Designing a minibinder against YbjK

The target is the DNA-binding transcriptional regulator YbjK from Rhodococcus.

Target sequence: MARGPRERRAVTLADRRSRRAAPPGEHDVVLVLATVSVIARDGLRGLTVRAVAEEAGVPGDAVLRSFASTDALVDAALRYALDKSAGVFADLADGASLDNFVEHLTDLVARDPDLQVFQYELMLESRRTPRLDPHVKLLYATYIEATSQALTRLGITADEDLTLLVYSAIEGFIMHQLVAKDRPATERAIERLRRILSTAR

Starting binder sequence: MSKKEEVSKILETIIELVKKIKDGDSKELKEIVKKLKKFKKSEVSDKALKILKKIRKNLPKFIFYEVSKKDIIYYLKLQLDNAEKS

Backbone model:
Amino acid sequence: MARGPRERRAVTLADRRSRRAAPPGEHDVVLVLATVSVIARDGLRGLTVRAVAEEAGVPGDAVLRSFASTDALVDAALRYALDKSAGVFADLADGASLDNFVEHLTDLVARDPDLQVFQYELMLESRRTPRLDPHVKLLYATYIEATSQALTRLGITADEDLTLLVYSAIEGFIMHQLVAKDRPATERAIERLRRILSTAR
Amino acid sequence: MSKKEEVSKILETIIELVKKIKDGDSKELKEIVKKLKKFKKSEVSDKALKILKKIRKNLPKFIFYEVSKKDIIYYLKLQLDNAEKS
Repeated sequence: MARGPRERRAVTLADRRSRRAAPPGEHDVVLVLATVSVIARDGLRGLTVRAVAEEAGVPGDAVLRSFASTDALVDAALRYALDKSAGVFADLADGASLDNFVEHLTDLVARDPDLQVFQYELMLESRRTPRLDPHVKLLYATYIEATSQALTRLGITADEDLTLLVYSAIEGFIMHQLVAKDRPATERAIERLRRILSTAR
Repeated sequence: MSKKEEVSKILETIIELVKKIKDGDSKELKEIVKKLKKFKKSEVSDKALKILKKIRKNLPKFIFYEVSKKDIIYYLKLQLDNAEKS
């Protein structure tokens, strides 16, 4: 087995919840959601302290009191988005039913598409903005790990390639729902995927 | 009847309703959202509509993400301050 002596694994959802649970400023969630909205609307190029302040409805100095830079805003927004969206996969790994997983995942996209668009904007922007590489690596590692744990809990022995296949398929279904606004298609596609996986080992 | 006073009154009413809701009780918060969705463009000023539109967008997200009552009240107070500054 070619396994590196990595003593640290990717940051888990529990690690993110621990940072999220720290006593932040009372308005941090307002600024984080504003950052998500600004990037989902205008891309990373539209992200400024002023844009976040305007979106949140706060003075610019309130943003700077909580976040030293737009990089800090992006980091906080990404960790928040991963806690919410990758958390759906982690819940499946922790015992949530597949029906609850499908309902929560499809509901998240339907009710807050900005959260998904924000992540896609970062993923695509990373092709030309190397400082985002660690963020996008964290994004994929978080989803892949959560998917792997969910497959294990469901009794599916999955190597890295099958795990990537499952994650990529679900991501494609979510992208389709985001654009086509066809939540039932996502639900049917995930059910079809489940049946395919139940005949595979 | 001032349209600025209408927005402030609506926001003050929402804040007081949220203060009385038990932390984690999403049902009453959802009822507030339903009332916000019923505002018609012709019933409020353009400024009030803009503020209500922001709240209508964000409050359901706060409910969905289980944002604390304290943070929801903070957000609403910020919108009240913005409504009163013009």

All structures and effects on binding described here were computed, and none has been tested by experiment.

1. The first round made K85R, near the end of the binder's helix 4, and predicted affinity stayed about the same. The mutation kept a long, positively charged side chain. Neither version could be placed reliably on the target, and the starting design was retained.

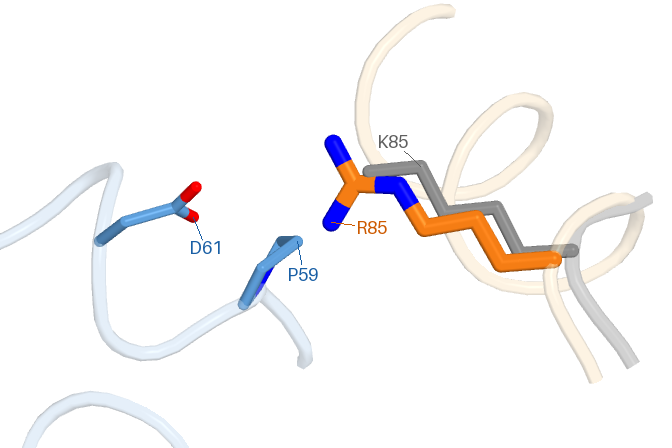
K85R is shown with the old side chain in gray, the new one in orange, and target residues Pro59 and Asp61 in blue. Throughout, dashed lines are the polar contacts of just the one model drawn; the description keeps to bonds found in a majority of the models.

2. K57T/Y65E, both in helix 3, came out behind the starting design in the prediction. The pair removed a positive charge and replaced an aromatic ring with a carboxylate. With no dependable binding geometry, the loss could not be traced to a contact or to either mutation alone.

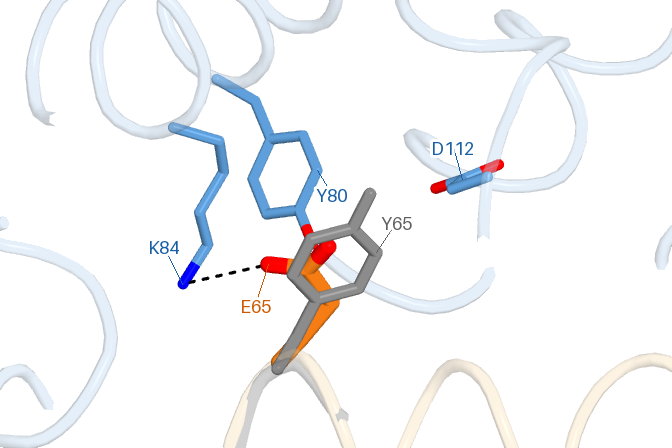
Y65E is shown with target residues Tyr80, Lys84 and Asp112.

3. Predicted affinity fell with Y74N in helix 4. Asparagine offers much less surface for packing than tyrosine, which may have mattered, but the modeled complexes were too uncertain to show what either residue touched.

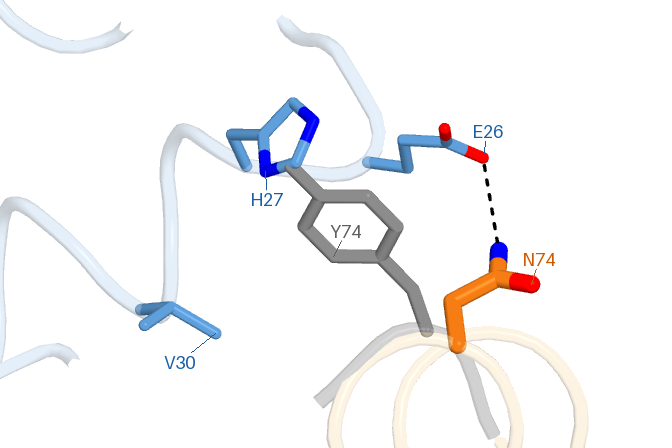
Y74N appears with target residues Glu26, His27 and Val30.

4. K9N/F64D was expected to reduce affinity. Helix 1 lost a positive charge, while helix 3 exchanged a hydrophobic ring for a small acidic group. The binder's placement remained unresolved, so the cause did too.

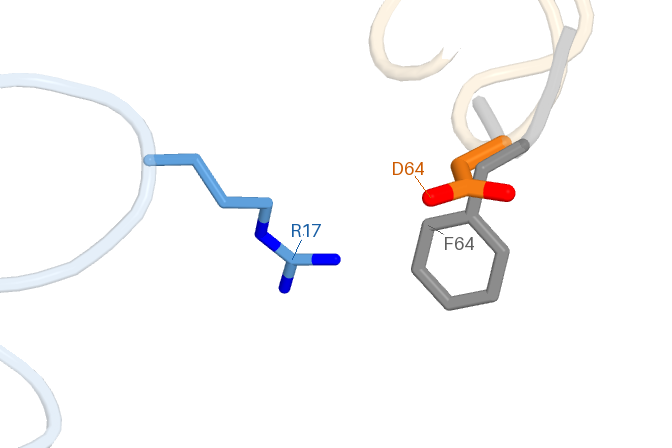
F64D is shown with target residue Arg17.

5. With K70L/N82D in helix 4, predicted affinity dropped. Both mutations shifted the binder toward negative charge, but there were no trustworthy contacts to explain the result. The starting sequence remained the best design so far.

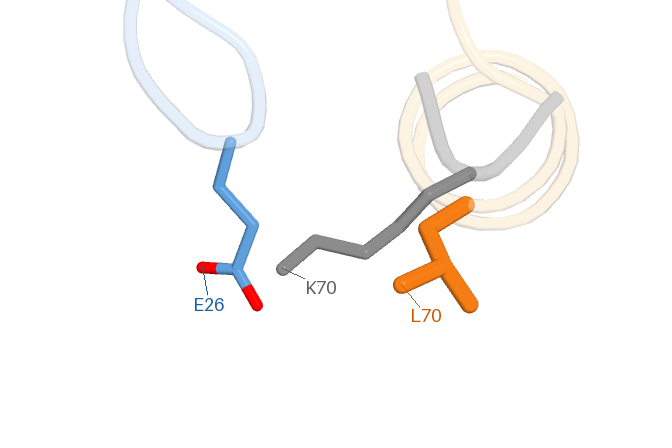
K70L is drawn with target residue Glu26.

6. Y75W, in helix 4, was expected to enhance affinity greatly. The binder now took up a well-defined position, in which Trp75 lay against target Val30 and formed a hydrogen bond to the backbone of target Ala56. The indole combines a broad hydrophobic face with an NH donor, and it probably met both partners better than tyrosine could. This became the best design so far.

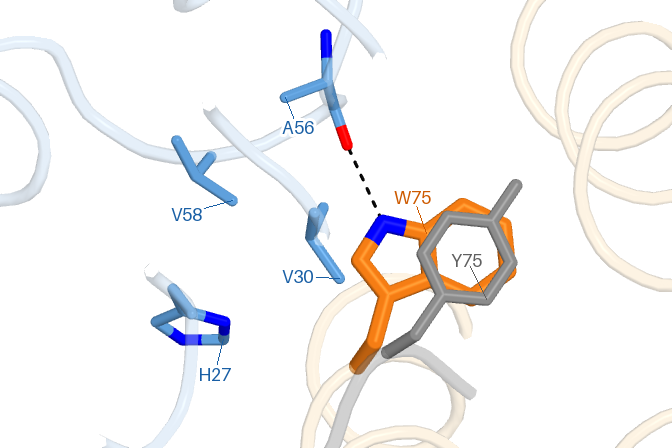
Y75W is shown with target residues His27, Val30, Ala56 and Val58.

7. D71N/Y74T, in helix 4 of the Trp75 design, left predicted affinity essentially unchanged. Asn71 kept the aspartate's contact with target Glu26 and added a hydrogen bond to its backbone, whereas Thr74 lost the tyrosine's contact with target His27. A gain and a loss may have canceled, though neither mutation was tried alone. The pair was not kept.

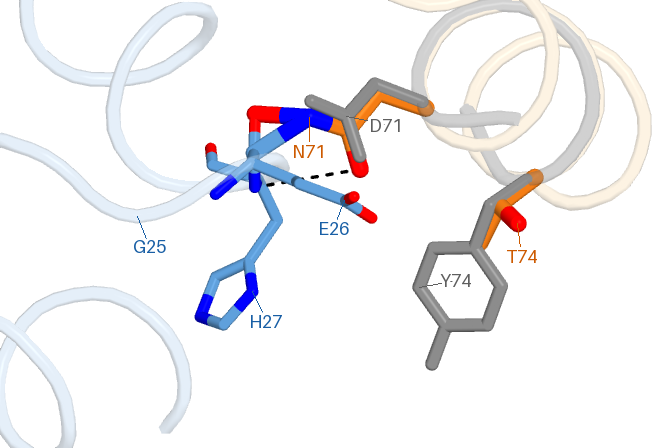
D71N/Y74T appears with target residues Gly25, Glu26 and His27.

8. Predicted affinity fell sharply with W75E. The ring that had engaged target Val30 and Ala56 was gone, and the binder no longer had a clear placement. Glutamate offers neither a broad nonpolar face nor a side-chain hydrogen bond donor, which likely made it a poor match for this patch.

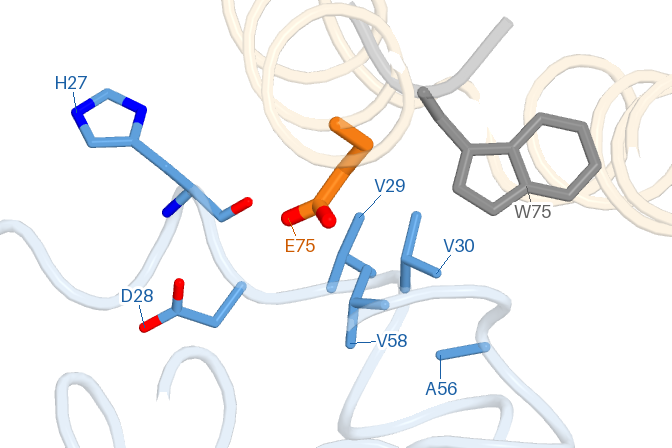
W75E is shown with target residues His27, Asp28, Val29, Val30, Ala56 and Val58.

9. Q79L, in helix 4, came out far behind the best design so far in the prediction. Gln79 had formed a hydrogen bond to the backbone of target Gly57, which a leucine side chain cannot do. The variant could not be positioned reliably, leaving it unclear whether the missing bond or leucine's shape was responsible.

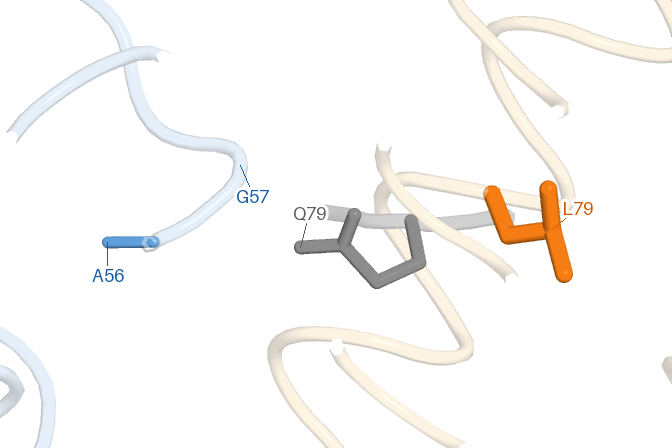
Q79L is drawn with target residues Ala56 and Gly57.

10. F62W, in helix 3, lowered predicted affinity. Phe62 had rested against both Val30 and Leu33 of the target, while Trp62 kept only the Val30 contact. The larger ring apparently fitted this hydrophobic patch less well, so added bulk did not mean better packing.

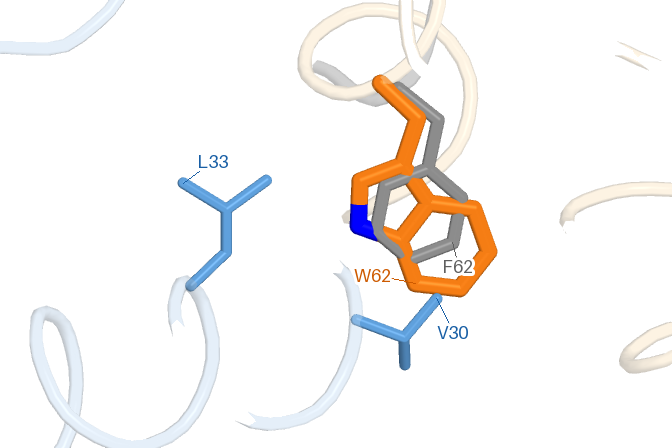
F62W is shown with target residues Val30 and Leu33.

11. K27E, in helix 2, was expected to reduce affinity substantially. Neither lysine nor glutamate touched the target consistently, so the contacts did not explain the loss. The charge reversal might have acted at a distance on the target's acidic residues, or altered the binder itself.

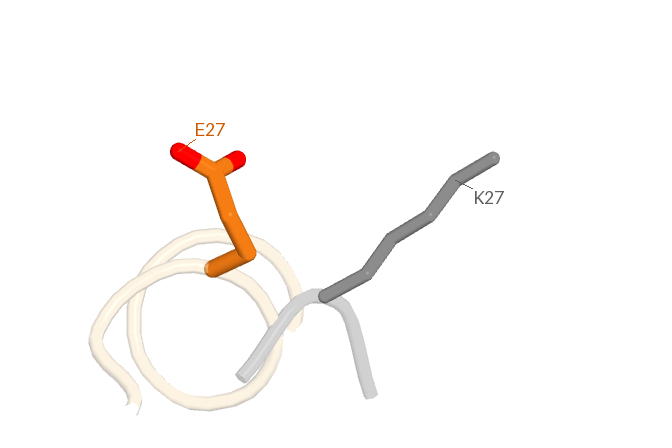
K27E is shown with no target residue near enough to be drawn.

12. For K57Y/K61H in helix 3, predicted affinity fell steeply. Lys57 had formed a salt bridge with target Glu55, despite lying near the positive target Arg41. Lys61 had made a hydrogen bond to target Ser37 and a salt bridge with target Asp112. The variant had no dependable binding geometry, plausibly because tyrosine and a mostly neutral histidine could not replace those charge pairs. The share of each mutation was unknown.

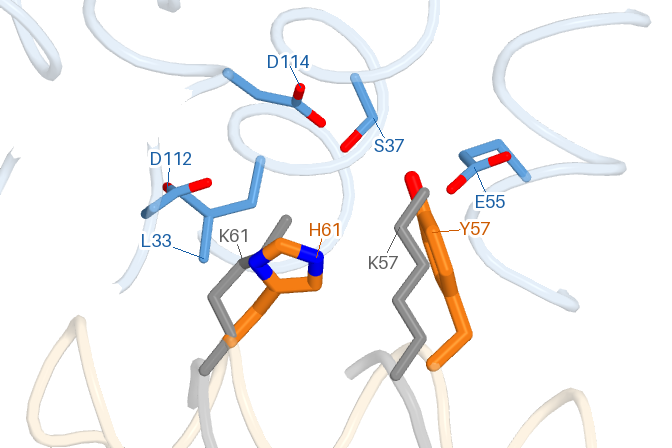
K57Y/K61H appears with target residues Leu33, Ser37, Glu55, Asp112 and Asp114.

13. Q79Y finished far behind in the prediction. As with leucine, the glutamine that had bonded to the backbone of target Gly57 was removed and the binder's placement became uncertain. A bulky ring may have been hard to accommodate so close to the target's main chain. The design carrying only Y75W remained the best so far.

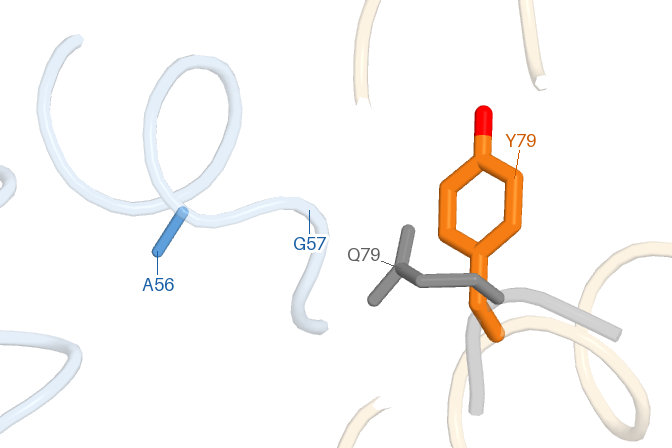
Q79Y is drawn with target residues Ala56 and Gly57.

14. With K54I/Q79V, in helices 3 and 4, predicted affinity rose sharply. Lys54 had touched target Glu55 and formed a hydrogen bond to the backbone of target Glu54, while Gln79 had bonded to target Gly57. In their place, Ile54 and Val79 both settled against Gly57. Elsewhere in the binder, Lys57 gained packing against target Glu55, and Asn58 and Asn82 gained hydrogen bonds to the backbones of target Glu55 and Gly57, respectively. Glycine leaves the main chain accessible, and the two beta-branched side chains may have allowed a closer fit around it. Valine's compactness could explain the contrast with leucine and tyrosine at position 79, but neither mutation was isolated. Both were carried forward with Y75W.

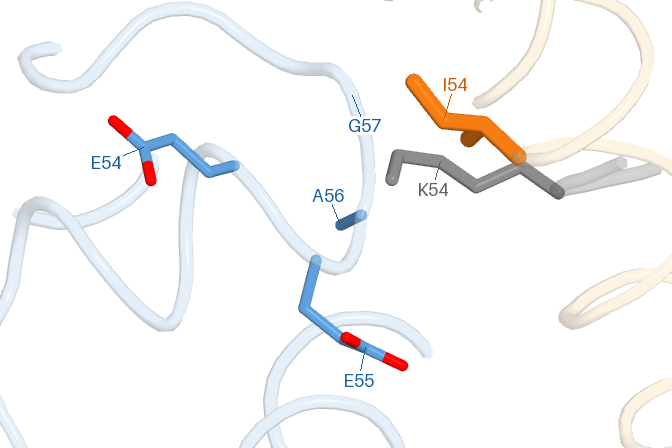
K54I is shown with target residues Glu54, Glu55, Ala56 and Gly57.

15. F62Y came out far behind the new best design in the prediction. Phe62 had contacted target Val30 and Leu33, and with tyrosine the binder lost its well-defined position. The added hydroxyl may have been crowded or left without a polar partner. Taken with F62W, this suggested a patch closely matched to phenylalanine.

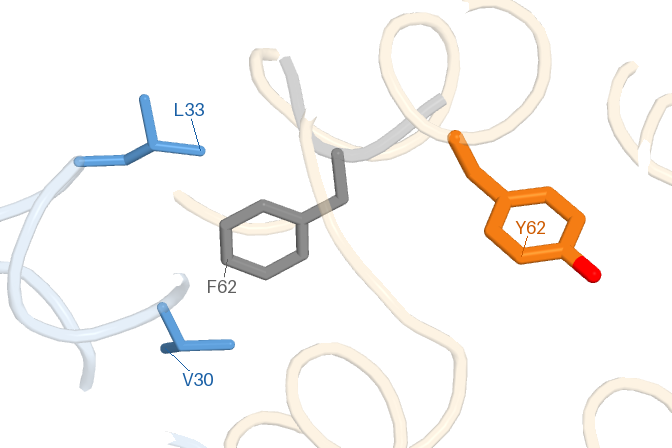
F62Y appears with target residues Val30 and Leu33.

16. D71A was expected to reduce affinity greatly and was not kept. Asp71 had sat against target Glu26 despite their like charges, and the alanine variant could not be placed reliably. Since asparagine was tolerated alongside Y74T in round 7, the size or polarity of this side chain probably mattered more than its charge.

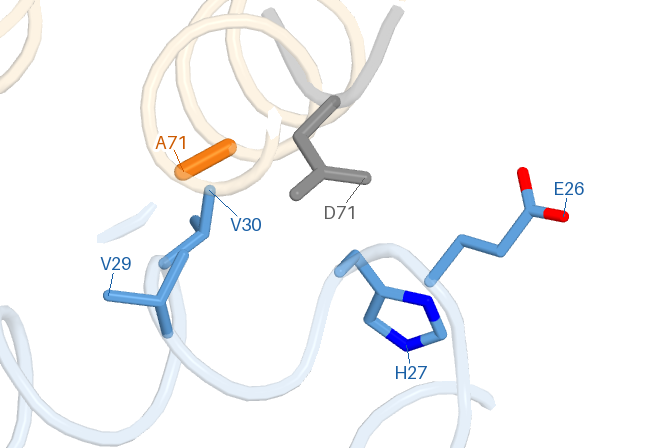
D71A is shown with target residues Glu26, His27, Val29 and Val30.

The best design overall was K54I/Y75W/Q79V, from round 14. It came out far ahead of the start in the prediction and had a confidently modeled interface.

Final binder sequence: MSKKEEVSKILETIIELVKKIKDGDSKELKEIVKKLKKFKKSEVSDKALKILKIIRKNLPKFIFYEVSKKDIIYWLKLVLDNAEKS

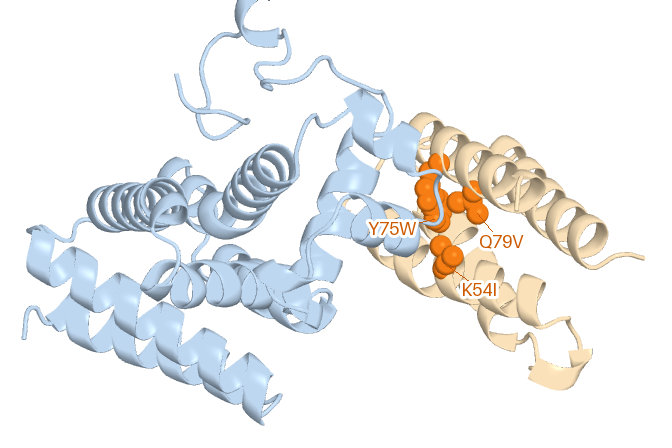
The final complex is shown with the target in pale blue, the binder in pale orange, and the side chains of K54I/Y75W/Q79V as orange spheres.

Against this target, the predictions favored an interface carried by binder helices 3 and 4, with closely fitted hydrophobic side chains. Tryptophan at position 75, reaching target Val30 and the Ala56 backbone, gave the only gain traceable to a single mutation. Phenylalanine was preferred at position 62, against target Val30 and Leu33. Ile54 and Val79 were favored as a pair around target Gly57, with binder Asn58 and Asn82 bonding to the nearby target backbone.

The predictions also favored keeping Lys57 and Lys61 opposite target Glu55, Asp112 and Asp114, Lys70 opposite target Glu26, and the aromatic Phe64 and Tyr65 against target Leu108 and Asp112, although these positions were changed only in double mutants. Beside target Glu26 and His27, they supported an aspartate-sized polar residue at position 71 and, less firmly, tyrosine at 74.

The changes to avoid, by the same predictions, were glutamate at binder positions 27 or 75, tryptophan or tyrosine at 62, alanine at 71, and leucine or tyrosine at 79, at least alongside Lys54. Every variant that made the binder more negative had lower predicted affinity, consistent with the site's many acidic residues, though most also changed side-chain size or hydrophobicity.